# Side-chain swaps in a minibinder against an FCD domain-containing protein

An arginine at the start of a loop is the most distinctive residue of the site studied here, on an FCD domain-containing protein from Pseudomonadota. Flanking helices add both charged and hydrophobic surface. The binder is an 84-residue miniprotein that meets the site with its β-strands. All structures and changes in binding come from computer prediction, not from experiment.

Target sequence: MADPQCAAIARQGLTDAEPLVLLADDVAGAVKSGNVTDYIETDRRFHEALVSRADNPLLTRTIMGLRADMRLYGISSPEGLERQRASVSEHYEMIELAATRQTEAVAALITRHIDSWKPLMTAALRELA

Starting binder: MSTREATFSLDGESLTITATFDPEEREITADLVFTDADGRERRRRIRARTDDPHSGEAEEDGLSIAIVFDDDGRIVDWDLSVHN

Structure prediction before any mutation:
């Protein structure tokens, strides 16, 4: 369940967090502007940069491929917009936990971050039924 | 042409979404196949064109798809939203 790569990011200690902060700022900007494709692209860039800090390119490609297979988040719905806003603060928290070597906490946060979309996916599936 | 597919299942029902981008026509397509617990299928399709070099959106009847693609026209990310 929890991705070992998430733990690896914190285990080594995240160095030079400023590039990740700038990417998290880009996500925040996309949320504020309401531009859905900007949110998708900036969120992808943030997560790719974060997981790449474990320095395992095969694992990075695998995770990003799995992320790209997730398609029913409903990010442009009213509930999706609320989830987008909440996700911004979670990105900054991930950076801090990784930088302070909080291995269990960052893995738990990433798990919750992903799982928080599940109610929206469930609602969308039922609406399409 | 680039195609991505995802399947979601809940309580014996499933939804398969196929997202396609045709870079020559610059056309986005989403094909949805819903299968109920008895195995009966229902199908929906939405389509649109995009002039944006790296993204596009399509909306019809309360469904919205957003697609992001690279310079070669390969889909690198996408999302389907249902609006009330």
């Amino acid at each position: 369940m929890a991705d070992p790569q998430c733990a690896a990011i914190a285990r080594q200690g995240l160095t030079d967090a400023e590039p990740l902060v700038l990417l998290a700022d880009d996500v925040a900007g996309a949320v504020k502007s309401g531009n859905v494709t900007d949110y998708i692209e900036t969120d992808r860039r943030f997560h790719e940069a974060l997981v790449s800090r474990a320095d395992n390119p095969l694992l990075t490609r695998t995770i990003m491929g799995l992320r790209a297979d997730m398609r029913l988040y409903g990010i442009s719905s009213p509930e999706g917009l609320e989830r987008q806003r909440a996700s911004v603060s979670e990105h900054y928290e991930m950076i801090e936990l990784a930088a302070t070597r909080q291995t269990e906490a960052v893995a738990a946060l990433i798990t919750r971050h992903i799982d928080s979309w599940k109610p929206l996916m469930t609602a969308a599936l039922r609406e399409l039924a | 042409m680039s195609t991505r597919e995802a399947t979601f299942s809940l309580d014996g029902e499933s939804l398969t979404i196929t997202a396609t981008f045709d870079p020559e026509e610059r056309e986005i397509t989403a094909d949805l196949v819903f299968t109920d617990a008895d195995g009966r299928e229902r199908r929906r399709r939405i389509r649109a064109r995009t002039d944006d070099p790296h993204s596009g959106e399509a909306e019809e009847d309360g469904l919205s798809i957003a697609i992001v693609f690279d310079d070669d026209g390969r889909i690198v990310d996408w999302d389907l939203s249902v609006h009330n």

Initially, binder strand 7 runs along the target loop from R71 to S76. Strands 1 to 4 reach target L72 and the stretch from M121 to A129, while strands 5 and 6 lie against the helix bearing T37, I40 and E41. Every swap is in the binder, and each mutant is compared with the reference, the best design up to that point.

## V68G and L80M

The mutant with V68G and L80M ranks worse than the starting design. In the reference, V68 on strand 6 rests against target I40 and E41. L80 on strand 7 touches target L72 and shares a backbone hydrogen bond with G74. The mutant has no reliably modelled binding position, so its contacts are unknown. Glycine removes a hydrophobic side chain and tends to loosen a strand, but either swap could be responsible.

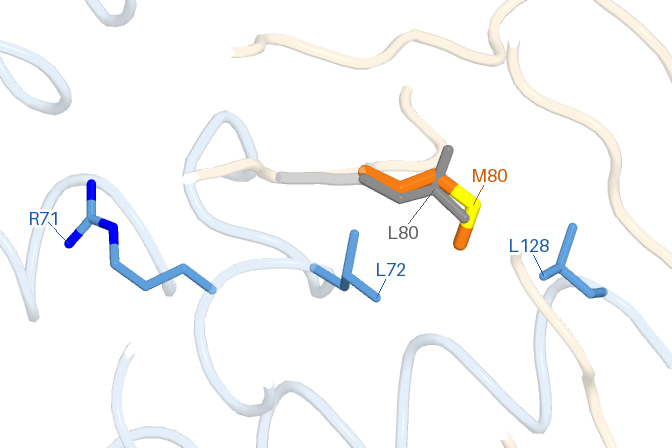
The L80M swap near target R71, L72 and L128, with the old side chain in gray, the new one in orange and target residues in blue. Here and below, any dashes link polar atoms that lie close in one sampled model; some don't hold up in repeat predictions, and the text doesn't count them.

## A6F and D77F

Combining A6F with D77F is predicted to be strongly deleterious. A6 on strand 1 only grazes target D69, whereas D77 on strand 7 forms salt bridges with target R67 and R71 and lies against I40 and R44. No dependable complex emerges. Losing a carboxylate among these arginines is a plausible cause, although the added bulk at position 6 may contribute.

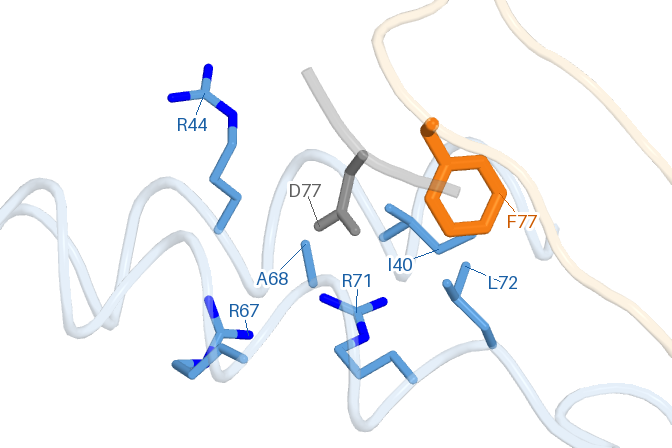
The D77F swap with target I40, R44, R67 and R71.

## F34I and L80Y

With F34I and L80Y, the binder is less likely to bind, by the model. F34 on strand 3 contacts target A129, and isoleucine shortens its reach. Tyrosine puts a ring and a polar hydroxyl where L80 meets the hydrophobic target L72. The mutant's placement is too uncertain to show which change matters.

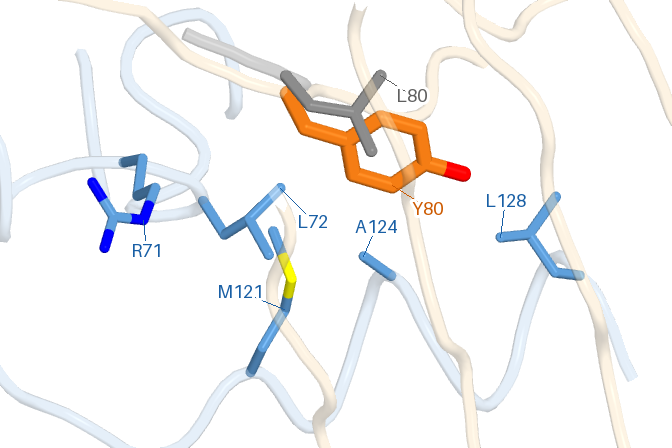
The L80Y swap with target R71, L72, M121 and L128.

## D11E and D79F

The D11E and D79F pair ranks worse. D11, in a binder loop, has only marginal contact with target R126, and glutamate keeps its charge. D79 on strand 7 hydrogen-bonds to the target backbone at Y73, G74 and I75, which a phenylalanine side chain cannot do. That makes D79F the likelier cause, though the model finds no convincing complex to confirm it.

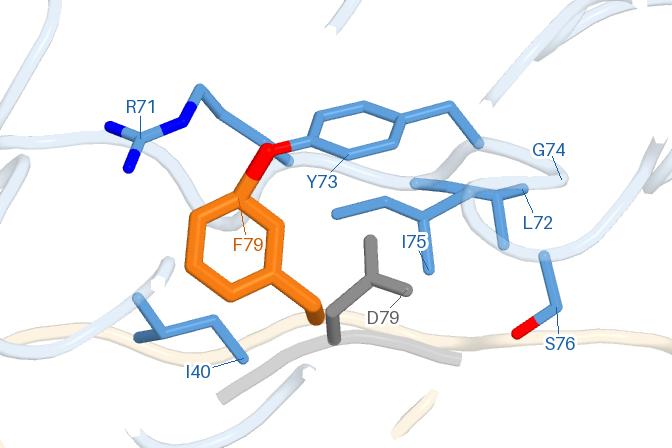
The D79F swap beside the target loop from R71 to S76.

## F34M and D79T

Together, F34M and D79T are predicted to be deleterious. Methionine replaces the ring next to target A129 with a flexible chain. Threonine is polar, but it is branched and may not reach the target backbone as D79 does. The binding position is again unresolved, so neither explanation can be checked.

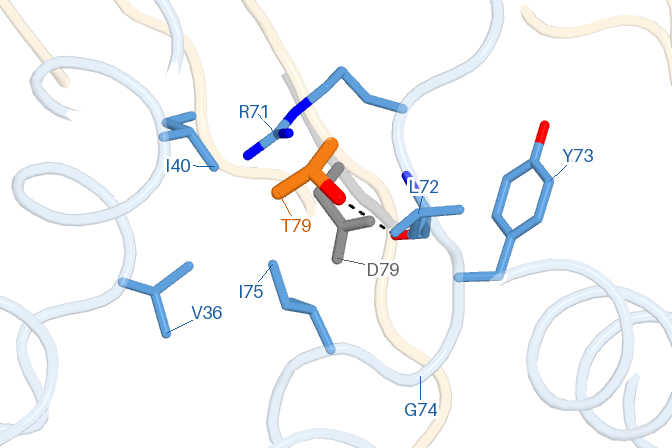
The D79T swap with target I40 and the loop from R71 to I75.

## W78V and H83A

Introducing W78V and H83A makes binding less likely in the model. W78 on strand 7 lies against target R71 and hydrogen-bonds to the backbone of A68. H83, in the binder's tail, hydrogen-bonds to target S76. Both replacements are smaller and lack polar side-chain groups, which may explain why the mutant finds no clear fit. The starting design remains the reference.

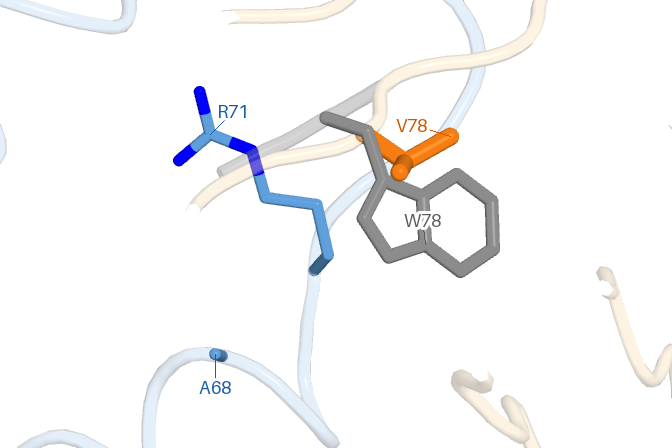
The W78V swap with target A68 and R71.

## F8M and L80F

The combination of F8M and L80F is predicted to be beneficial and becomes the reference. On strand 1, F8 contacts target R71, L72 and M121, while M8 keeps M121 and reaches L125. F80 preserves the backbone bond to target G74 but leans on L128 instead of L72, and binder L63 loses its contact with L128. The hydrophobic side chains may fit better in this arrangement, though neither swap can be credited alone.

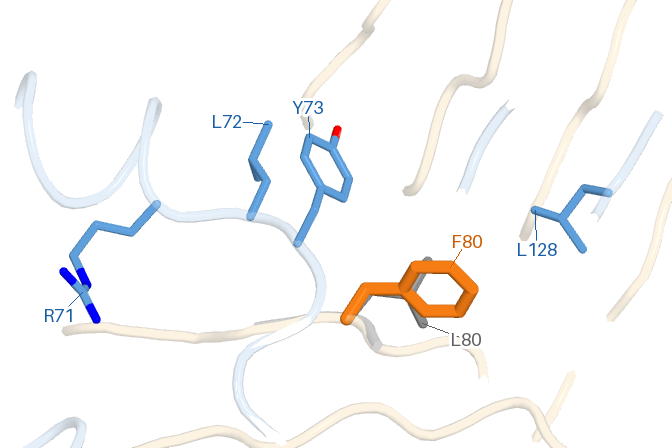
The L80F swap with target R71, L72, Y73 and L128.

## D11E and H83N

D11E with H83N is predicted to be neutral, and neither is kept. E11 makes no lasting target contact. N83 retains the hydrogen bond to target S76 and adds one to the backbone of S77, while binder D79 loses a contact with target Y73. These loop positions appear to tolerate similar polar residues, which supports D79F as the costly partner of D11E earlier.

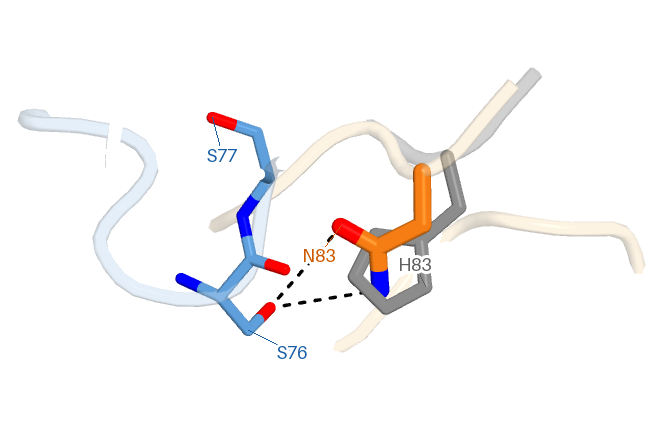
The H83N swap with target S76 and S77.

## D79M and N84Y

The mutant carrying D79M and N84Y ranks far worse. Methionine cannot reproduce the side-chain hydrogen bonding of D79 to the target loop, and tyrosine replaces the terminal N84, which bonds to target E127. No trustworthy complex is obtained. The result fits a need for polar bonding at position 79 without isolating it.

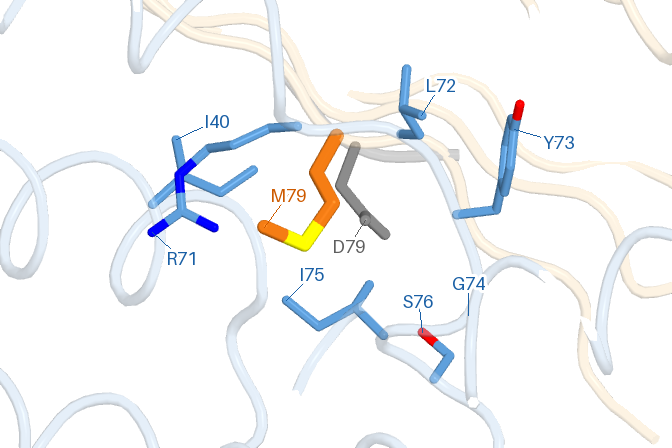
The D79M swap with target I40 and the loop from R71 to S76.

## F80S and H83Y

After F80S and H83Y, the binder is much less likely to bind, by the model. Serine removes the ring that meets target L128, and tyrosine puts a larger ring where H83 bonds to target S76. Lost hydrophobic packing is a reasonable inference, but the mutant cannot be placed with any certainty.

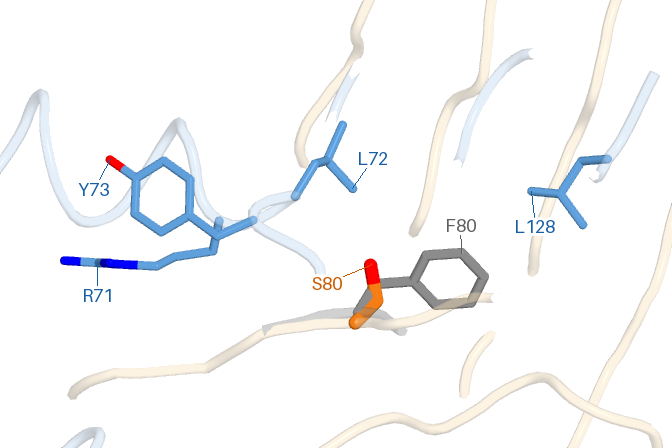
The F80S swap with target R71, L72, Y73 and L128.

## M8R and L15R

M8R and L15R together rank worse. R8 keeps contact with target L125 and exchanges M121 for L72. On strand 2, R15 touches target L128 as L15 does, and adds contact with L125 and a hydrogen bond to its backbone. Meanwhile, binder F34 loses target A129, and binder R42 loses its bond to the L128 backbone. Placing positive charges among leucines probably costs more than the new bond returns.

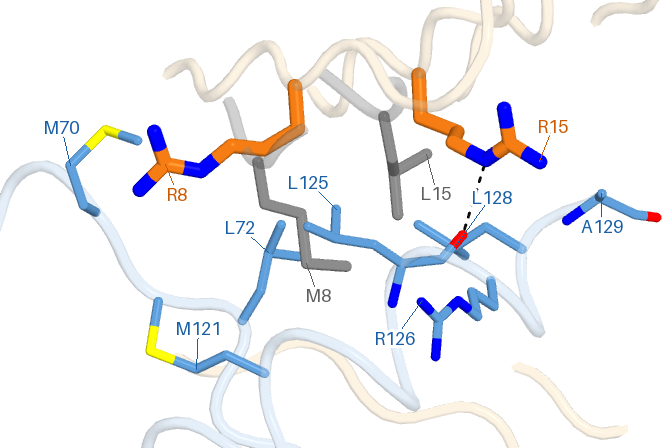
The M8R and L15R swaps with target L72, M121, L125 and L128.

## L10A and E13M

The model favors L10A with E13M, and both are carried forward. L10 on strand 1 covers target T122, L125 and R126, whereas A10 touches only T122. On strand 2, M13 takes over L125 and R126, in place of a glutamate that scarcely reaches the target. Elsewhere, binder D77 gains packing against target R71, while binder D79 and F80 lose target Y73 and L128, respectively. The swaps may be complementary, with alanine making room for methionine.

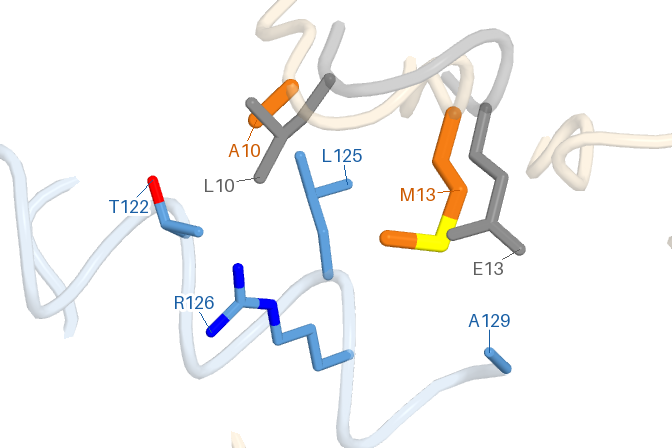
The E13M and L10A swaps with target T122, L125, R126 and A129.

## S64E and V76W

Adding S64E and V76W is predicted to be beneficial, giving a new reference. On strand 6, S64 hardly reaches target S76, but the longer E64 hydrogen-bonds to it. On strand 7, V76 touches only target R44, while W76 spreads across E41, R44 and R45 and bonds to R44 through its backbone. A broad indole ring suits the long side chains of this helix, although both swaps may contribute. Binder D77 and D79 give up packing against target R71 and G74, respectively.

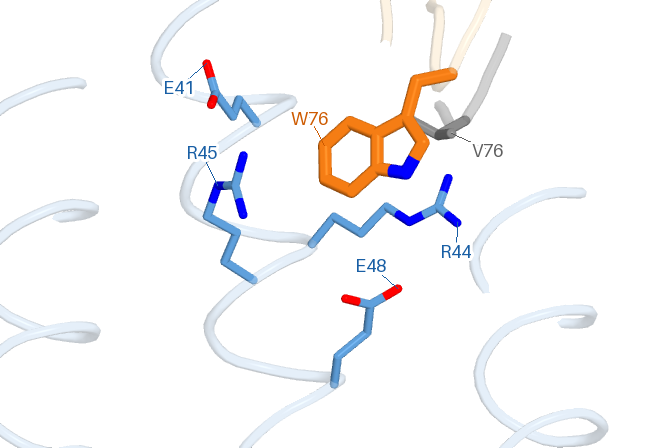
The V76W swap with target E41, R44, R45 and E48.

## R4D and D79N

The mutant with R4D and D79N ranks better and replaces the reference. R4 on strand 1, initially paired with target D69, has no stable partner by this stage. Reversing its charge creates a salt bridge with target R71. N79 stays against target I40 and I75, but its backbone hydrogen-bond partner is M70 rather than I75. Asparagine keeps the shape of aspartate and can both donate and accept hydrogen bonds, which may suit this loop. The share of each swap is unknown.

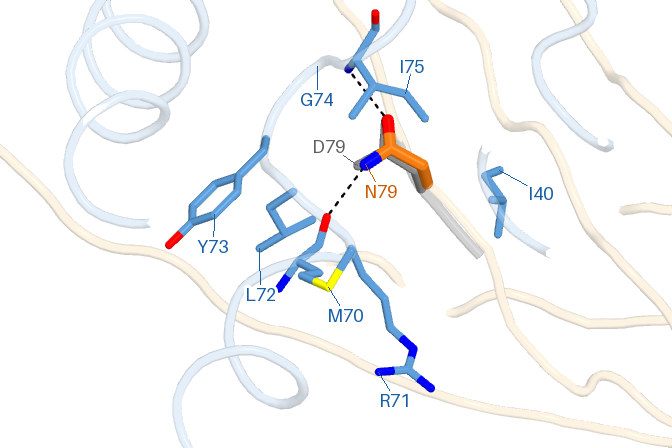
The D79N swap with target I40 and residues M70 to I75.

## I17V

On its own, I17V makes the binder more likely to bind, by the model, and it is retained. This strand 2 position contacts target L72 both before and after. Binder D77 gains a salt bridge with target R44 and binder S81 gains contact with target S76, while binder V82 loses target A124. The smaller side chain may let the sheet settle differently, but the local contacts do not explain the gain.

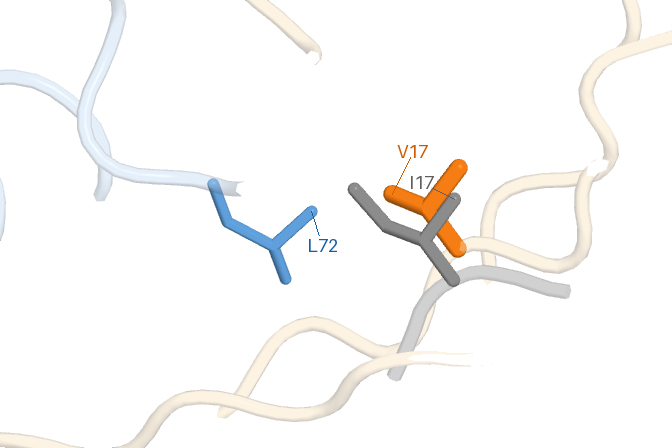
The I17V swap with target L72.

## D4L and A66P

D4L combined with A66P is predicted to be strongly deleterious. Leucine removes the salt bridge with target R71 and only brushes that residue. On strand 6, P66 adds target I40 to the V36 contact made by alanine, but proline lacks the backbone NH used in strand pairing. Some packing is gained elsewhere, yet binder S55 and N79 lose hydrogen bonds to target T37 and the R71 backbone, and binder M8 loses target Y73. Lost charge pairing, a distorted strand or both could be responsible.

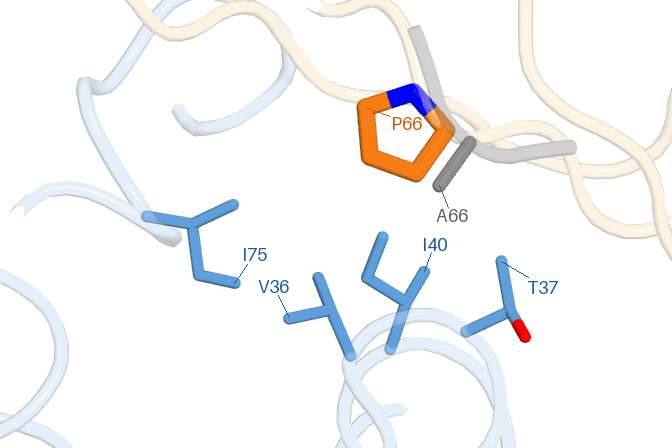
The A66P swap with target V36, T37, I40 and I75.

## L15Y

The single swap L15Y ranks worse. Tyrosine keeps the leucine's contacts with target L72 and L128, adds L125 and hydrogen-bonds to the L72 backbone. Packing also grows elsewhere, but binder S55 loses its bond to target T37. The added contacts do not account for the decline. As with arginine at this position, a larger side chain with a polar tip may sit poorly among the leucines.

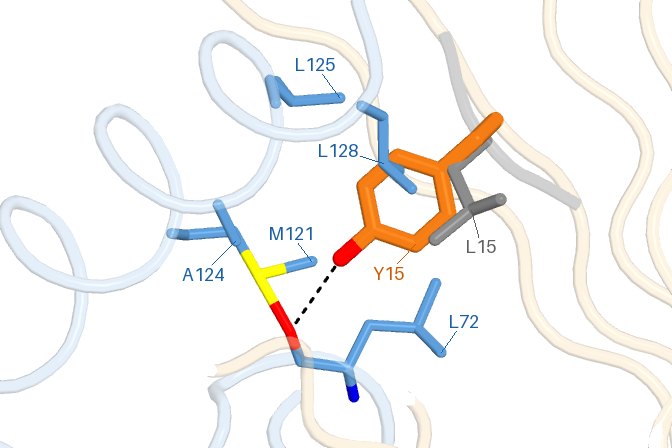
The L15Y swap with target L72, M121, L125 and L128.

## D77I and N79L

With D77I and N79L, the design ranks far worse and is not kept. Isoleucine abolishes the salt bridges to target R44, R67 and R71, and leucine removes the amide that serves the target loop. The binder shifts, with I77 touching target L72 and both new residues bonding to the loop through their main chains. Binder S55, E64 and W76 lose target T37, S76 and E41, respectively, and binder R74 comes near the like-charged target R71. The original polar pair probably helps hold strand 7 in register.

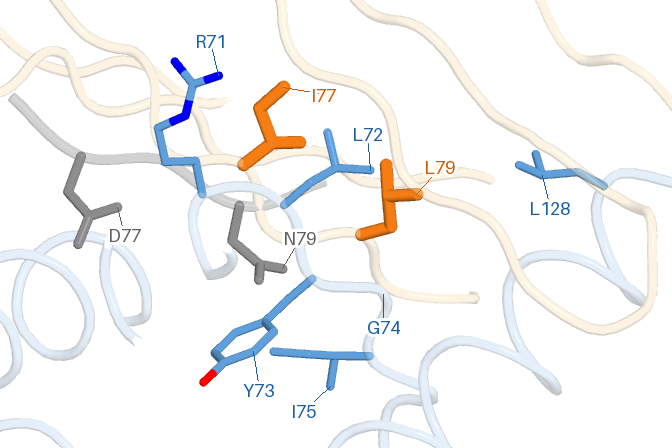
The N79L and D77I swaps with target R71 to I75 and L128, with the old binder superimposed on the new pose.

## What the predictions favor

The best design is the reference established by I17V, which also carries R4D, F8M, L10A, E13M, S64E, V76W, D79N and L80F. It ranks far better than the starting design, and its interface is predicted with confidence.

Final binder: MSTDEATMSADGMSLTVTATFDPEEREITADLVFTDADGRERRRRIRARTDDPHSGEAEEDGLEIAIVFDDDGRIWDWNFSVHN

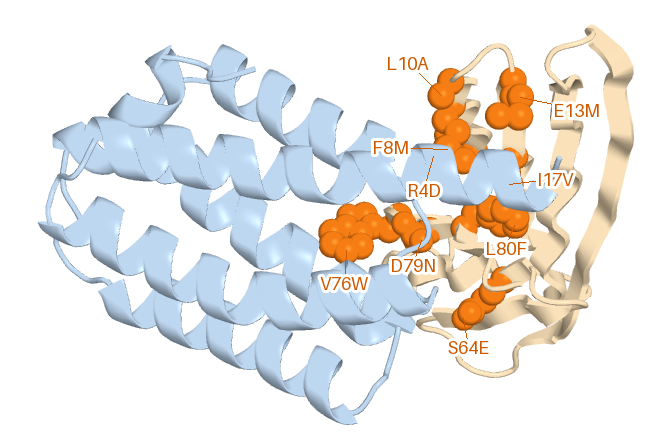
The final complex, with the target in pale blue, the binder in pale orange and side chains that differ from the start as orange spheres.

The predictions favor an edge strand that follows the target loop from R71 to S76, with acidic side chains facing the nearby arginines. Binder D77 pairs with target R44, R67 and R71, and binder D4 also meets R71. Position 79 suits a short side chain that bonds to the loop backbone, asparagine in the best design. Binder S55, E64 and S81 supply further hydrogen bonds to target T37 and S76.

Around target L72, M121, L125 and L128, the model favors nonpolar residues of fitting size: methionine at binder positions 8 and 13, leucine at 15, valine at 17 and phenylalanine at 34 and 80. Tryptophans at 76 and 78 cover target R44 and R71, and binder V68 rests on target I40.

The changes to avoid are hydrophobic replacements at 4, 77 or 79, arginine or tyrosine at 15, much smaller residues at 78 or 80, and glycine or proline in strand 6. Most of this evidence comes from paired swaps, so it is tentative for any one position. The single swaps at 15 and 17 suggest that fit matters more to predicted binding than added contact.